Binder variants against a PadR family regulator

The target is a PadR family transcriptional regulator from Bacillota.

Target sequence: MSEPAYYILLSLTEARHGYGIMQHVEQLTGGRLQLGPGTLYGTLQRMEKDGIIRVVAEAERRKVYAATDAGRELLRLELERLQELVAHGAAALEVTGDR

Starting binder sequence: SREEREAREIIEELARDFREAEFENEDQAMRRFERFAREFLRALRERGIPFTDEYLAEFYDYMEEALREVMERLEERAQ

Folding the sequences together gives this model.
């Protein structure tokens, strides 16, 4: 899962509209990851088609998205993968320093 | 308010221009979409309309519908 896709899905563990996702990801990463609107909405469209997010409210043109159960499971599996990578890297580099 | 009507008119014009544009692929459409935020902000500045996060949020809400239509059209063409 790409880093932008990971953070978009992570932000949708709570219901958010598109601009709110961009703001949340920027705030969460301390400005390191600033999503462009094309990347955001292209990703949202693909994720909706794949059933990992859905529209949970719509008023006028504003769509509010949230992760589905499948999306939450995908995020959980990705978290496990990342935790394994961290553990392997820490061991190889002795990052903790408390051997 | 008058400023809200003018901002919405700019949004509608930009969305129409985006829908009517011809794109070869999704990447081209995405790059064009990225430019529209700057065009919106410039148009507000030229008319003396104060920028607010609410106008930007509304711009993205409105433009999301246009992007969906363009992407669907590109998918249909690929089939």
């Amino acid at each position: 899962m790409s880093e932008p896709a990971y953070y978009i899905l992570l932000s949708l563990t709570e219901a958010r509209h598109g601009y709110g996702i961009m703001q949340h990801v920027e705030q969460l990463t301390g400005g390191r990851l600033q999503l462009g609107p094309g990347t955001l909405y292209g990703t949202l469209q693909r994720m909706e088609k794949d059933g990992i997010i859905r529209v949970v409210a719509e008023a006028e043109r504003r769509k509010v998205y949230a992760a589905t159960d499948a999306g939450r499971e995908l995020l959980r599996l990705e978290l496990e993968r990342l935790q394994e990578l961290v553990a392997h890297g820490a061991a190889a580099l002795e990052v903790t320093g408390d051997r | 308010s008058r400023e809200e009507r003018e901002a919405r008119e700019i949004i509608e014009e930009l969305a129409r221009d985006f829908r009517e544009a011809e794109f070869e692929n999704e990447d081209q459409a995405m790059r064009r979409f990225e430019r529209f935020a700057r065009e919106f902000l410039r148009a507000l500045r030229e008319r003396g309309i104060p920028f607010t996060d609410e106008y930007l949020a509304e711009f993205y809400d409105y433009m999301e519908e246009a992007l969906r239509e363009v992407m669907e059209r590109l998918e249909e063409r690929a089939q």

Every structure and effect described here is a computer prediction, with no laboratory measurement behind it.

Q: Binder Y62, in helix 3, lies against target R61 and hydrogen bonds to it. How does changing Y to E at position 62 alter the interaction?

A: The predicted interaction is diminished, and the starting design remains the running best. The variant cannot be placed reliably on the target, so its contacts offer no explanation.

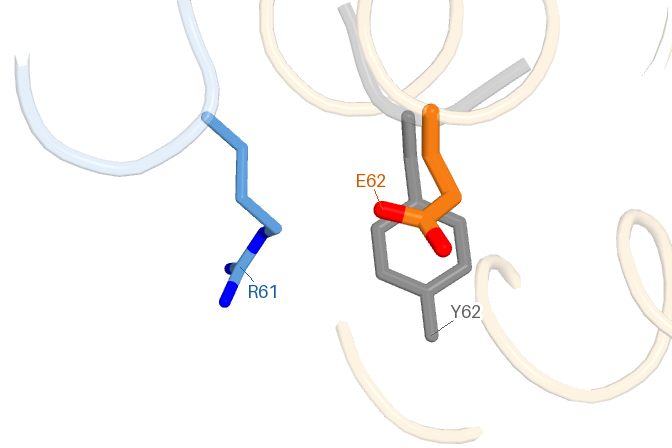
Y to E at binder position 62, with the old side chain gray, the new one orange and target R61 blue. Only one of the repeated predictions is pictured each time, with dashes for its possible hydrogen bonds; the description keeps to bonds found in a majority of the models.

Q: Binder F51 sits in a loop and makes no lasting contact with the target. Would F to A at position 51 likely compromise the binder's hold?

A: Unlikely; the hold is predicted to tighten greatly, and this variant becomes the running best. A51 has no lasting target contact either, so the benefit may be indirect, perhaps through how the binder's helices settle together.

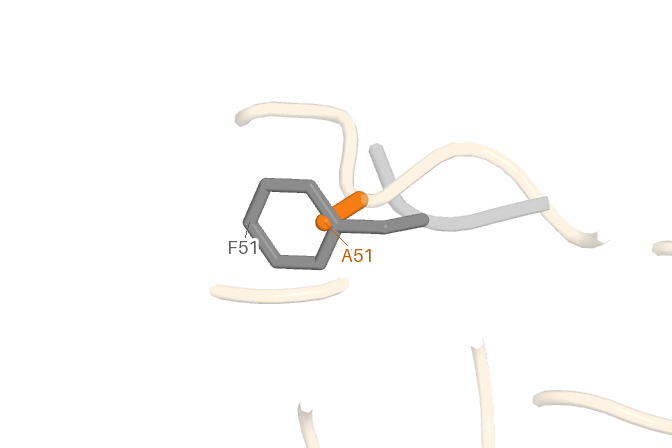
F to A at binder position 51, with no target residue close enough to draw.

Q: Binder D53 rests on target Y19 and hydrogen bonds to Y19 and Q23, while binder M71 touches target Q45. Is D to G at position 53 with M to T at position 71, both in helix 3, a gain, a loss or neutral for binding?

A: A predicted loss. G53 only grazes target Y19, although T71 hydrogen bonds to target Q45 and binder L67 now touches it too. Losing the aspartate's bonds may be costly, but the two changes cannot be separated.

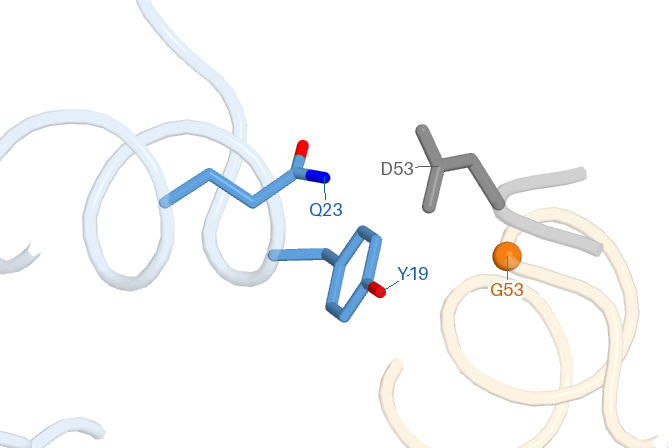
D to G at binder position 53, with target Y19 and Q23.

Q: Binder E34, in helix 2, touches target G36 and P37 and hydrogen bonds to the G38 backbone. What does E to D at position 34 do to the interaction?

A: It leaves the predicted interaction about the same, and the change is not kept. D34 retains only the backbone bond, which may be what matters here. Nearby contacts rearrange, with binder Y60 trading target Y19 and Y41 for G18 and L40.

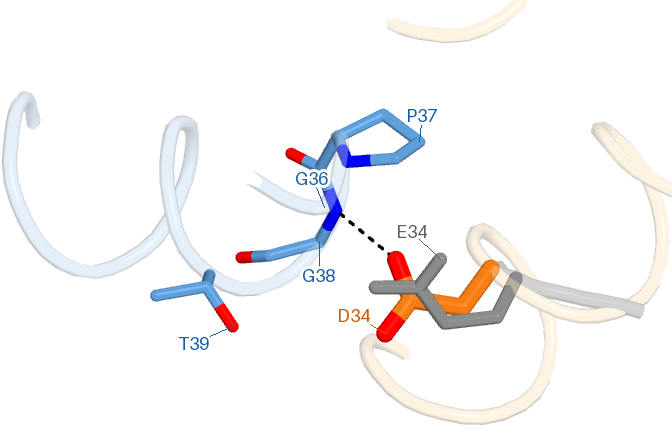
E to D at binder position 34, with target G36, P37, G38 and T39.

Q: Binder F33, in helix 2, nestles against target P37 and Y41. Would F to Y at position 33 likely weaken the hold?

A: Yes, the predicted hold weakens sharply. Y33 keeps target P37 but loses Y41, as does binder Y60, and binder M30 leaves target G42. The added hydroxyl probably fits poorly in this snug, largely nonpolar cluster.

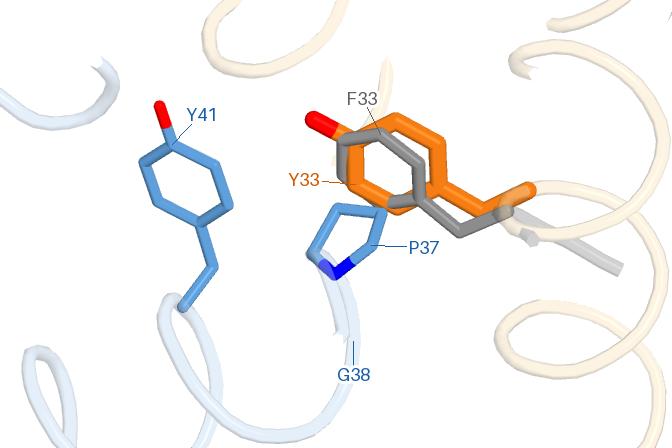
F to Y at binder position 33, with target P37, G38 and Y41.

Q: In helix 3, binder Y60 contacts target Y19, M22, P37 and Y41, while binder E64 touches target Y41 and Y65 and hydrogen bonds to the latter. Is Y to V at position 60 with E to F at position 64 a gain, a loss or neutral?

A: A large predicted loss. No reliable binding arrangement emerges, and either change, or both, could be responsible.

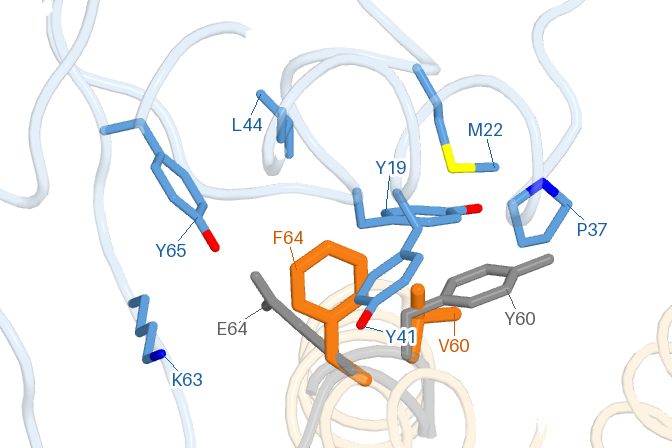
Y to V at binder position 60 and E to F at 64, with target residues including Y19, Y41 and Y65.

Q: Binder D53 lies against target Y19 and hydrogen bonds to it and to Q23. How does D to P at position 53 affect the interaction?

A: The modelled interaction is diminished. P53 scarcely reaches target Y19. Proline, like glycine, has no side chain group for those hydrogen bonds, a plausible cost in both variants.

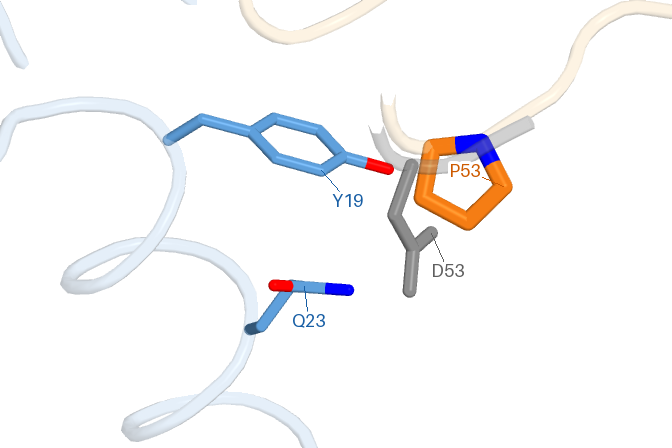
D to P at binder position 53, with target Y19 and Q23.

Q: Binder Y60 spans target Y19, M22, P37 and Y41. Would Y to V at position 60, on its own, likely compromise the hold?

A: Yes, severely in the prediction, which yields no dependable placement. Valine is probably too short to fill the ring's space. This change could account for the earlier paired loss, though that does not show F64 to be harmless.

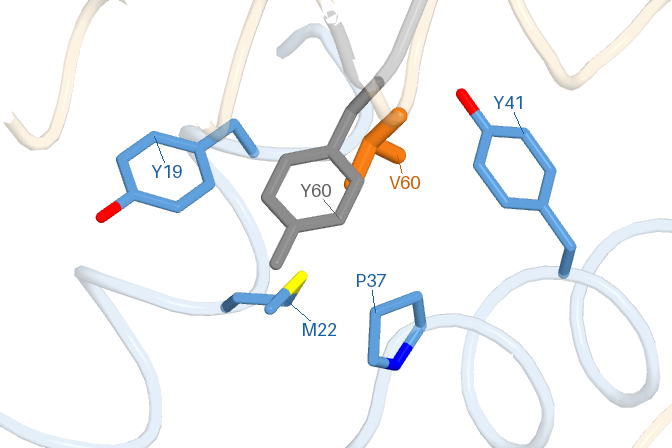
Y to V at binder position 60, with target Y19, M22, P37 and Y41.

Q: Binder E65, in helix 3, touches target R61 and forms a salt bridge with it. Does E to D at position 65 count as a gain, a loss or neutral?

A: Neutral for predicted binding, so the running best keeps E65. D65 preserves both interactions, suggesting that the flexible arginine can accommodate a shorter acid.

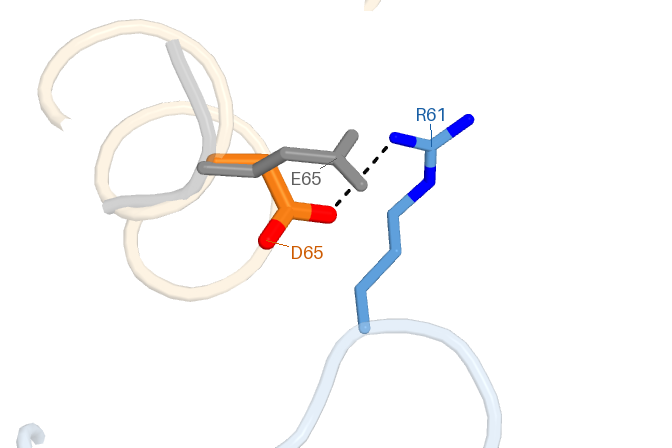
E to D at binder position 65, with target R61.

Q: Binder E64 lies against target Y41 and Y65, with a hydrogen bond to Y65. How does E to L at position 64 alter the interaction?

A: The predicted interaction is greatly diminished. The binder shifts, with L64 meeting target G18 and L40 and binder D61 bonding to the backbone of target G18 and Y19. Helix 2 loses several contacts, and binder R19 nears the like charge of target R61. The glutamate's hydrogen bond, which leucine cannot make, probably helps align the binder.

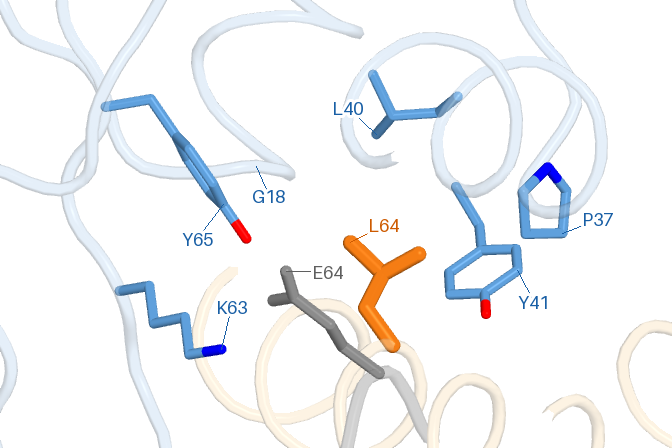
E to L at binder position 64, with target residues including G18, L40, Y41 and Y65.

Q: Binder Y62 offers target R61 both a ring surface and a hydrogen bond. Would Y to F at position 62 likely loosen the hold?

A: Unlikely; the predicted hold stays about the same, and Y62 is retained. F62 still lies against target R61 without the hydrogen bond, so the hydroxyl seems dispensable.

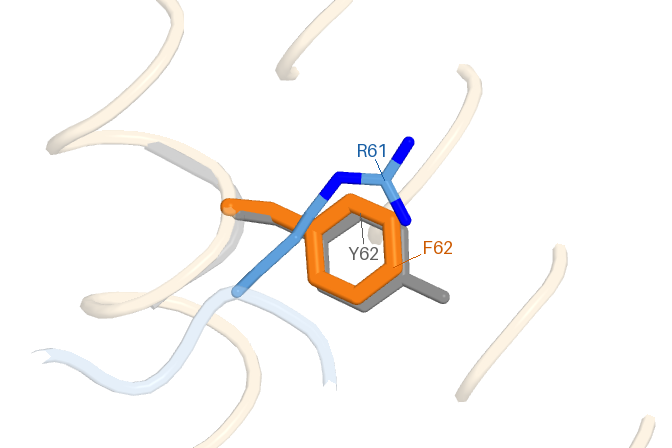
Y to F at binder position 62, with target R61.

Q: With A51 in the running best, binder Y62 still touches and hydrogen bonds to target R61. On this background, is Y to E at position 62 a gain, a loss or neutral?

A: A predicted loss again. E62 contacts target R61 and forms a salt bridge, but binder E65 loses its own bridge and contact there. The two acids may compete for one arginine, leaving nothing to make up for the missing ring.

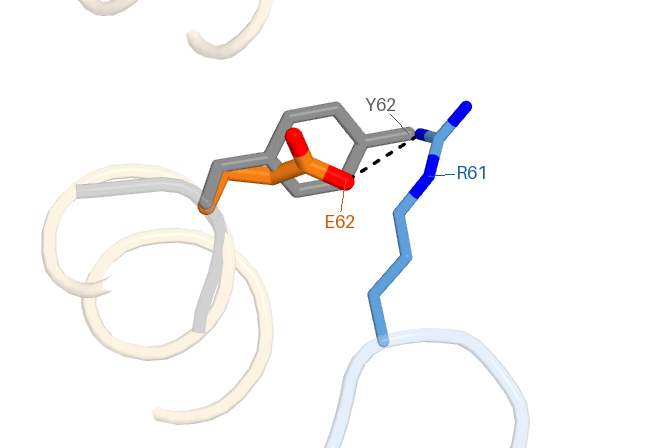
Y to E at binder position 62, with target R61.

Q: Binder A57, in helix 3, touches target Y19, and binder Y62 engages target R61. What do A to T at position 57 and Y to D at position 62 together do to the interaction?

A: They greatly diminish the computed interaction. T57 meets target H17 and R62 instead of Y19, and D62 has only a salt bridge to target R61. Added bulk at 57 and the lost ring at 62 could both contribute.

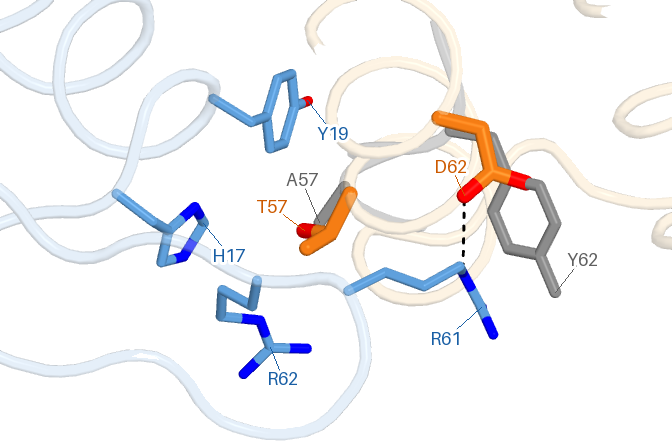
A to T at binder position 57 and Y to D at 62, with target H17, Y19, R61 and R62.

Q: Would Y to D at position 62 alone, replacing the binder's ring beside target R61, likely compromise the hold?

A: Yes, the predicted hold weakens, though less than with T57 present, which suggests that threonine adds its own cost. D62 touches target R61 and forms a salt bridge. Since phenylalanine is tolerated and both acids fare worse, this position appears to favor a flat ring against the arginine.

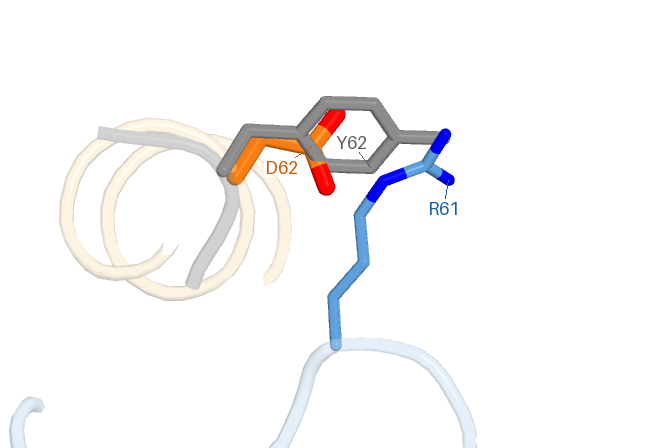
Y to D at binder position 62, with target R61.

Q: Binder E65 rests against target R61 in a salt bridge. Is E to Q at position 65 a gain, a loss or neutral?

A: A loss in predicted binding. Q65 hardly contacts target R61. Glutamine keeps the length without the charge, whereas the tolerated aspartate keeps the charge without the length, so charge is probably what counts.

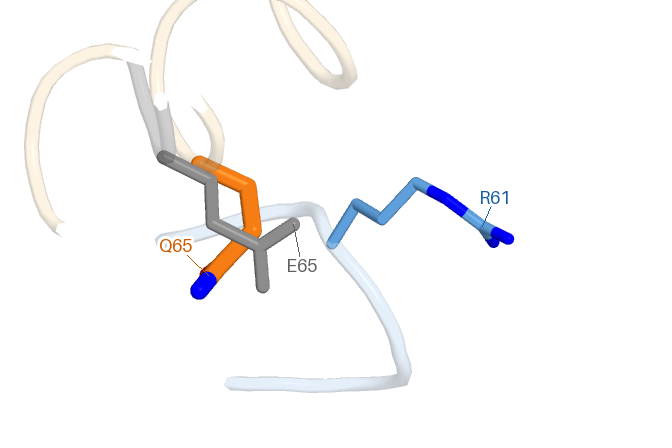
E to Q at binder position 65, with target R61.

Q: In helix 2, binder M30 covers target G38 and G42, while binder E34 touches target G36 and P37 and bonds to the G38 backbone. How do M to K at position 30 and E to D at position 34 alter the interaction?

A: The predicted interaction is enhanced, and both changes enter the running best. D34 keeps target P37 and the backbone bond, while K30 touches target G38 and lies near the like charge of R46. These contacts do not explain the gain. D34 alone is neutral, which points to K30 or to the combination.

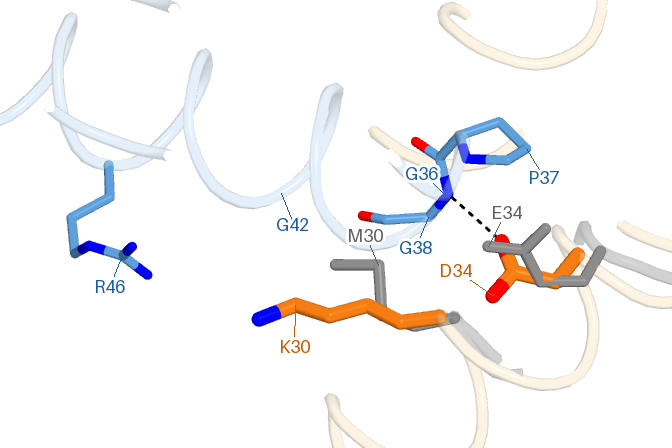
M to K at binder position 30 and E to D at 34, with target G36, P37, G38, G42 and R46.

Q: Binder E64 now touches target Y41 and hydrogen bonds to target Y65. Would E to W at position 64 likely weaken the hold?

A: Yes, the modelled hold is far weaker. W64 contacts target G18, L40 and Y41 but lacks the bond to Y65. Binder F33 and Y60 both lose target Y41, and binder Y62 loses its hydrogen bond to target R61. As with leucine, new nonpolar contacts seem a poor substitute for the polar link.

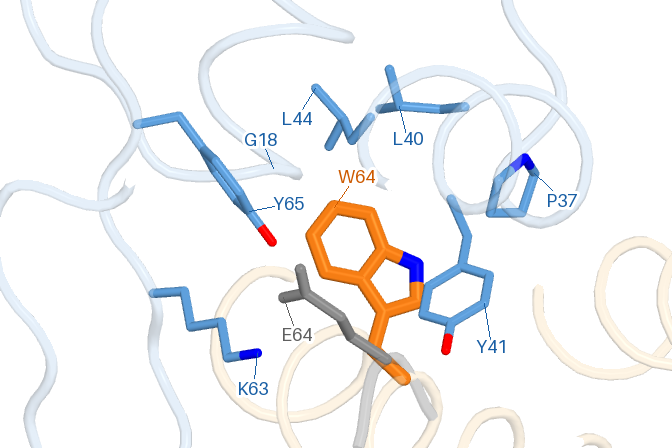
E to W at binder position 64, with target residues including G18, L40, Y41 and Y65.

Q: Binder L67, in helix 3, leans on target Y41. Does L to F at position 67 count as a gain, a loss or neutral?

A: A predicted gain, and the variant becomes the running best. F67 keeps target Y41 and also reaches G42 and Q45. The broader ring probably covers more of the target helix, where glycine leaves room.

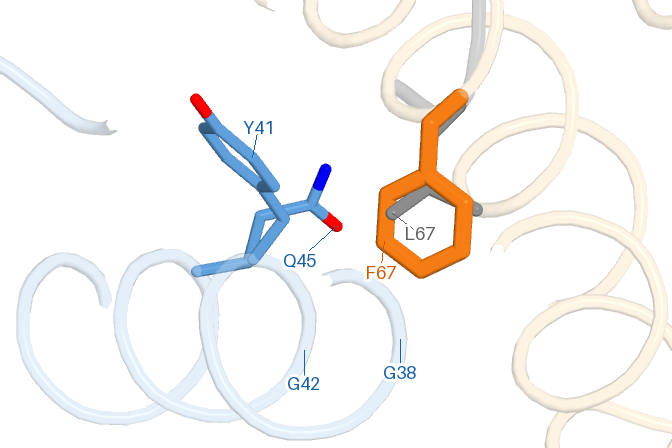
L to F at binder position 67, with target G38, Y41, G42 and Q45.

The best design overall combines M to K at position 30, E to D at position 34, F to A at position 51 and L to F at position 67. Its predicted binding is far better than that of the start, and its interface is modelled with confidence.

Final binder sequence: SREEREAREIIEELARDFREAEFENEDQAKRRFDRFAREFLRALRERGIPATDEYLAEFYDYMEEAFREVMERLEERAQ

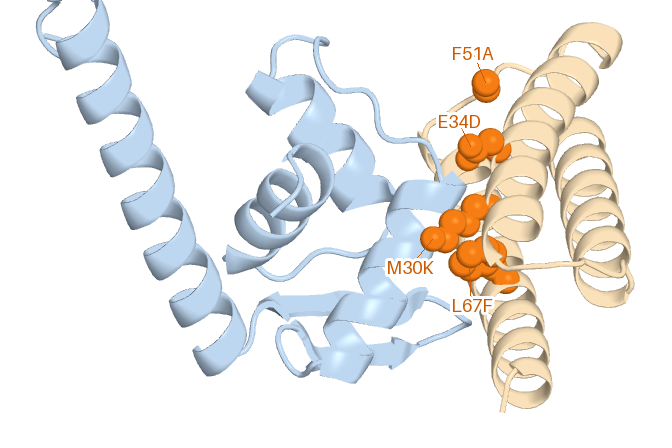
The whole final complex, with the target pale blue, the binder pale orange and side chains that differ from the start as orange spheres.

The predictions favor an aromatic core of binder F33, Y60 and F67 around target P37 and Y41. Around it they favor hydrogen bonds from binder D53 to target Y19 and Q23, from binder E64 to target Y65, and from either acid at position 34 to the target G38 backbone. Target R61 is best served by a ring at binder position 62 and a negative charge at 65. Alanine is favored at binder positions 51 and 57, as is lysine at 30 alongside D34.

The predictions argue against adding a hydroxyl at binder position 33, removing the polar side chain at 53, placing threonine at 57 or shrinking the ring at 60 to valine. They also disfavor an acid at 62, a bulky nonpolar residue at 64 and the loss of charge at 65.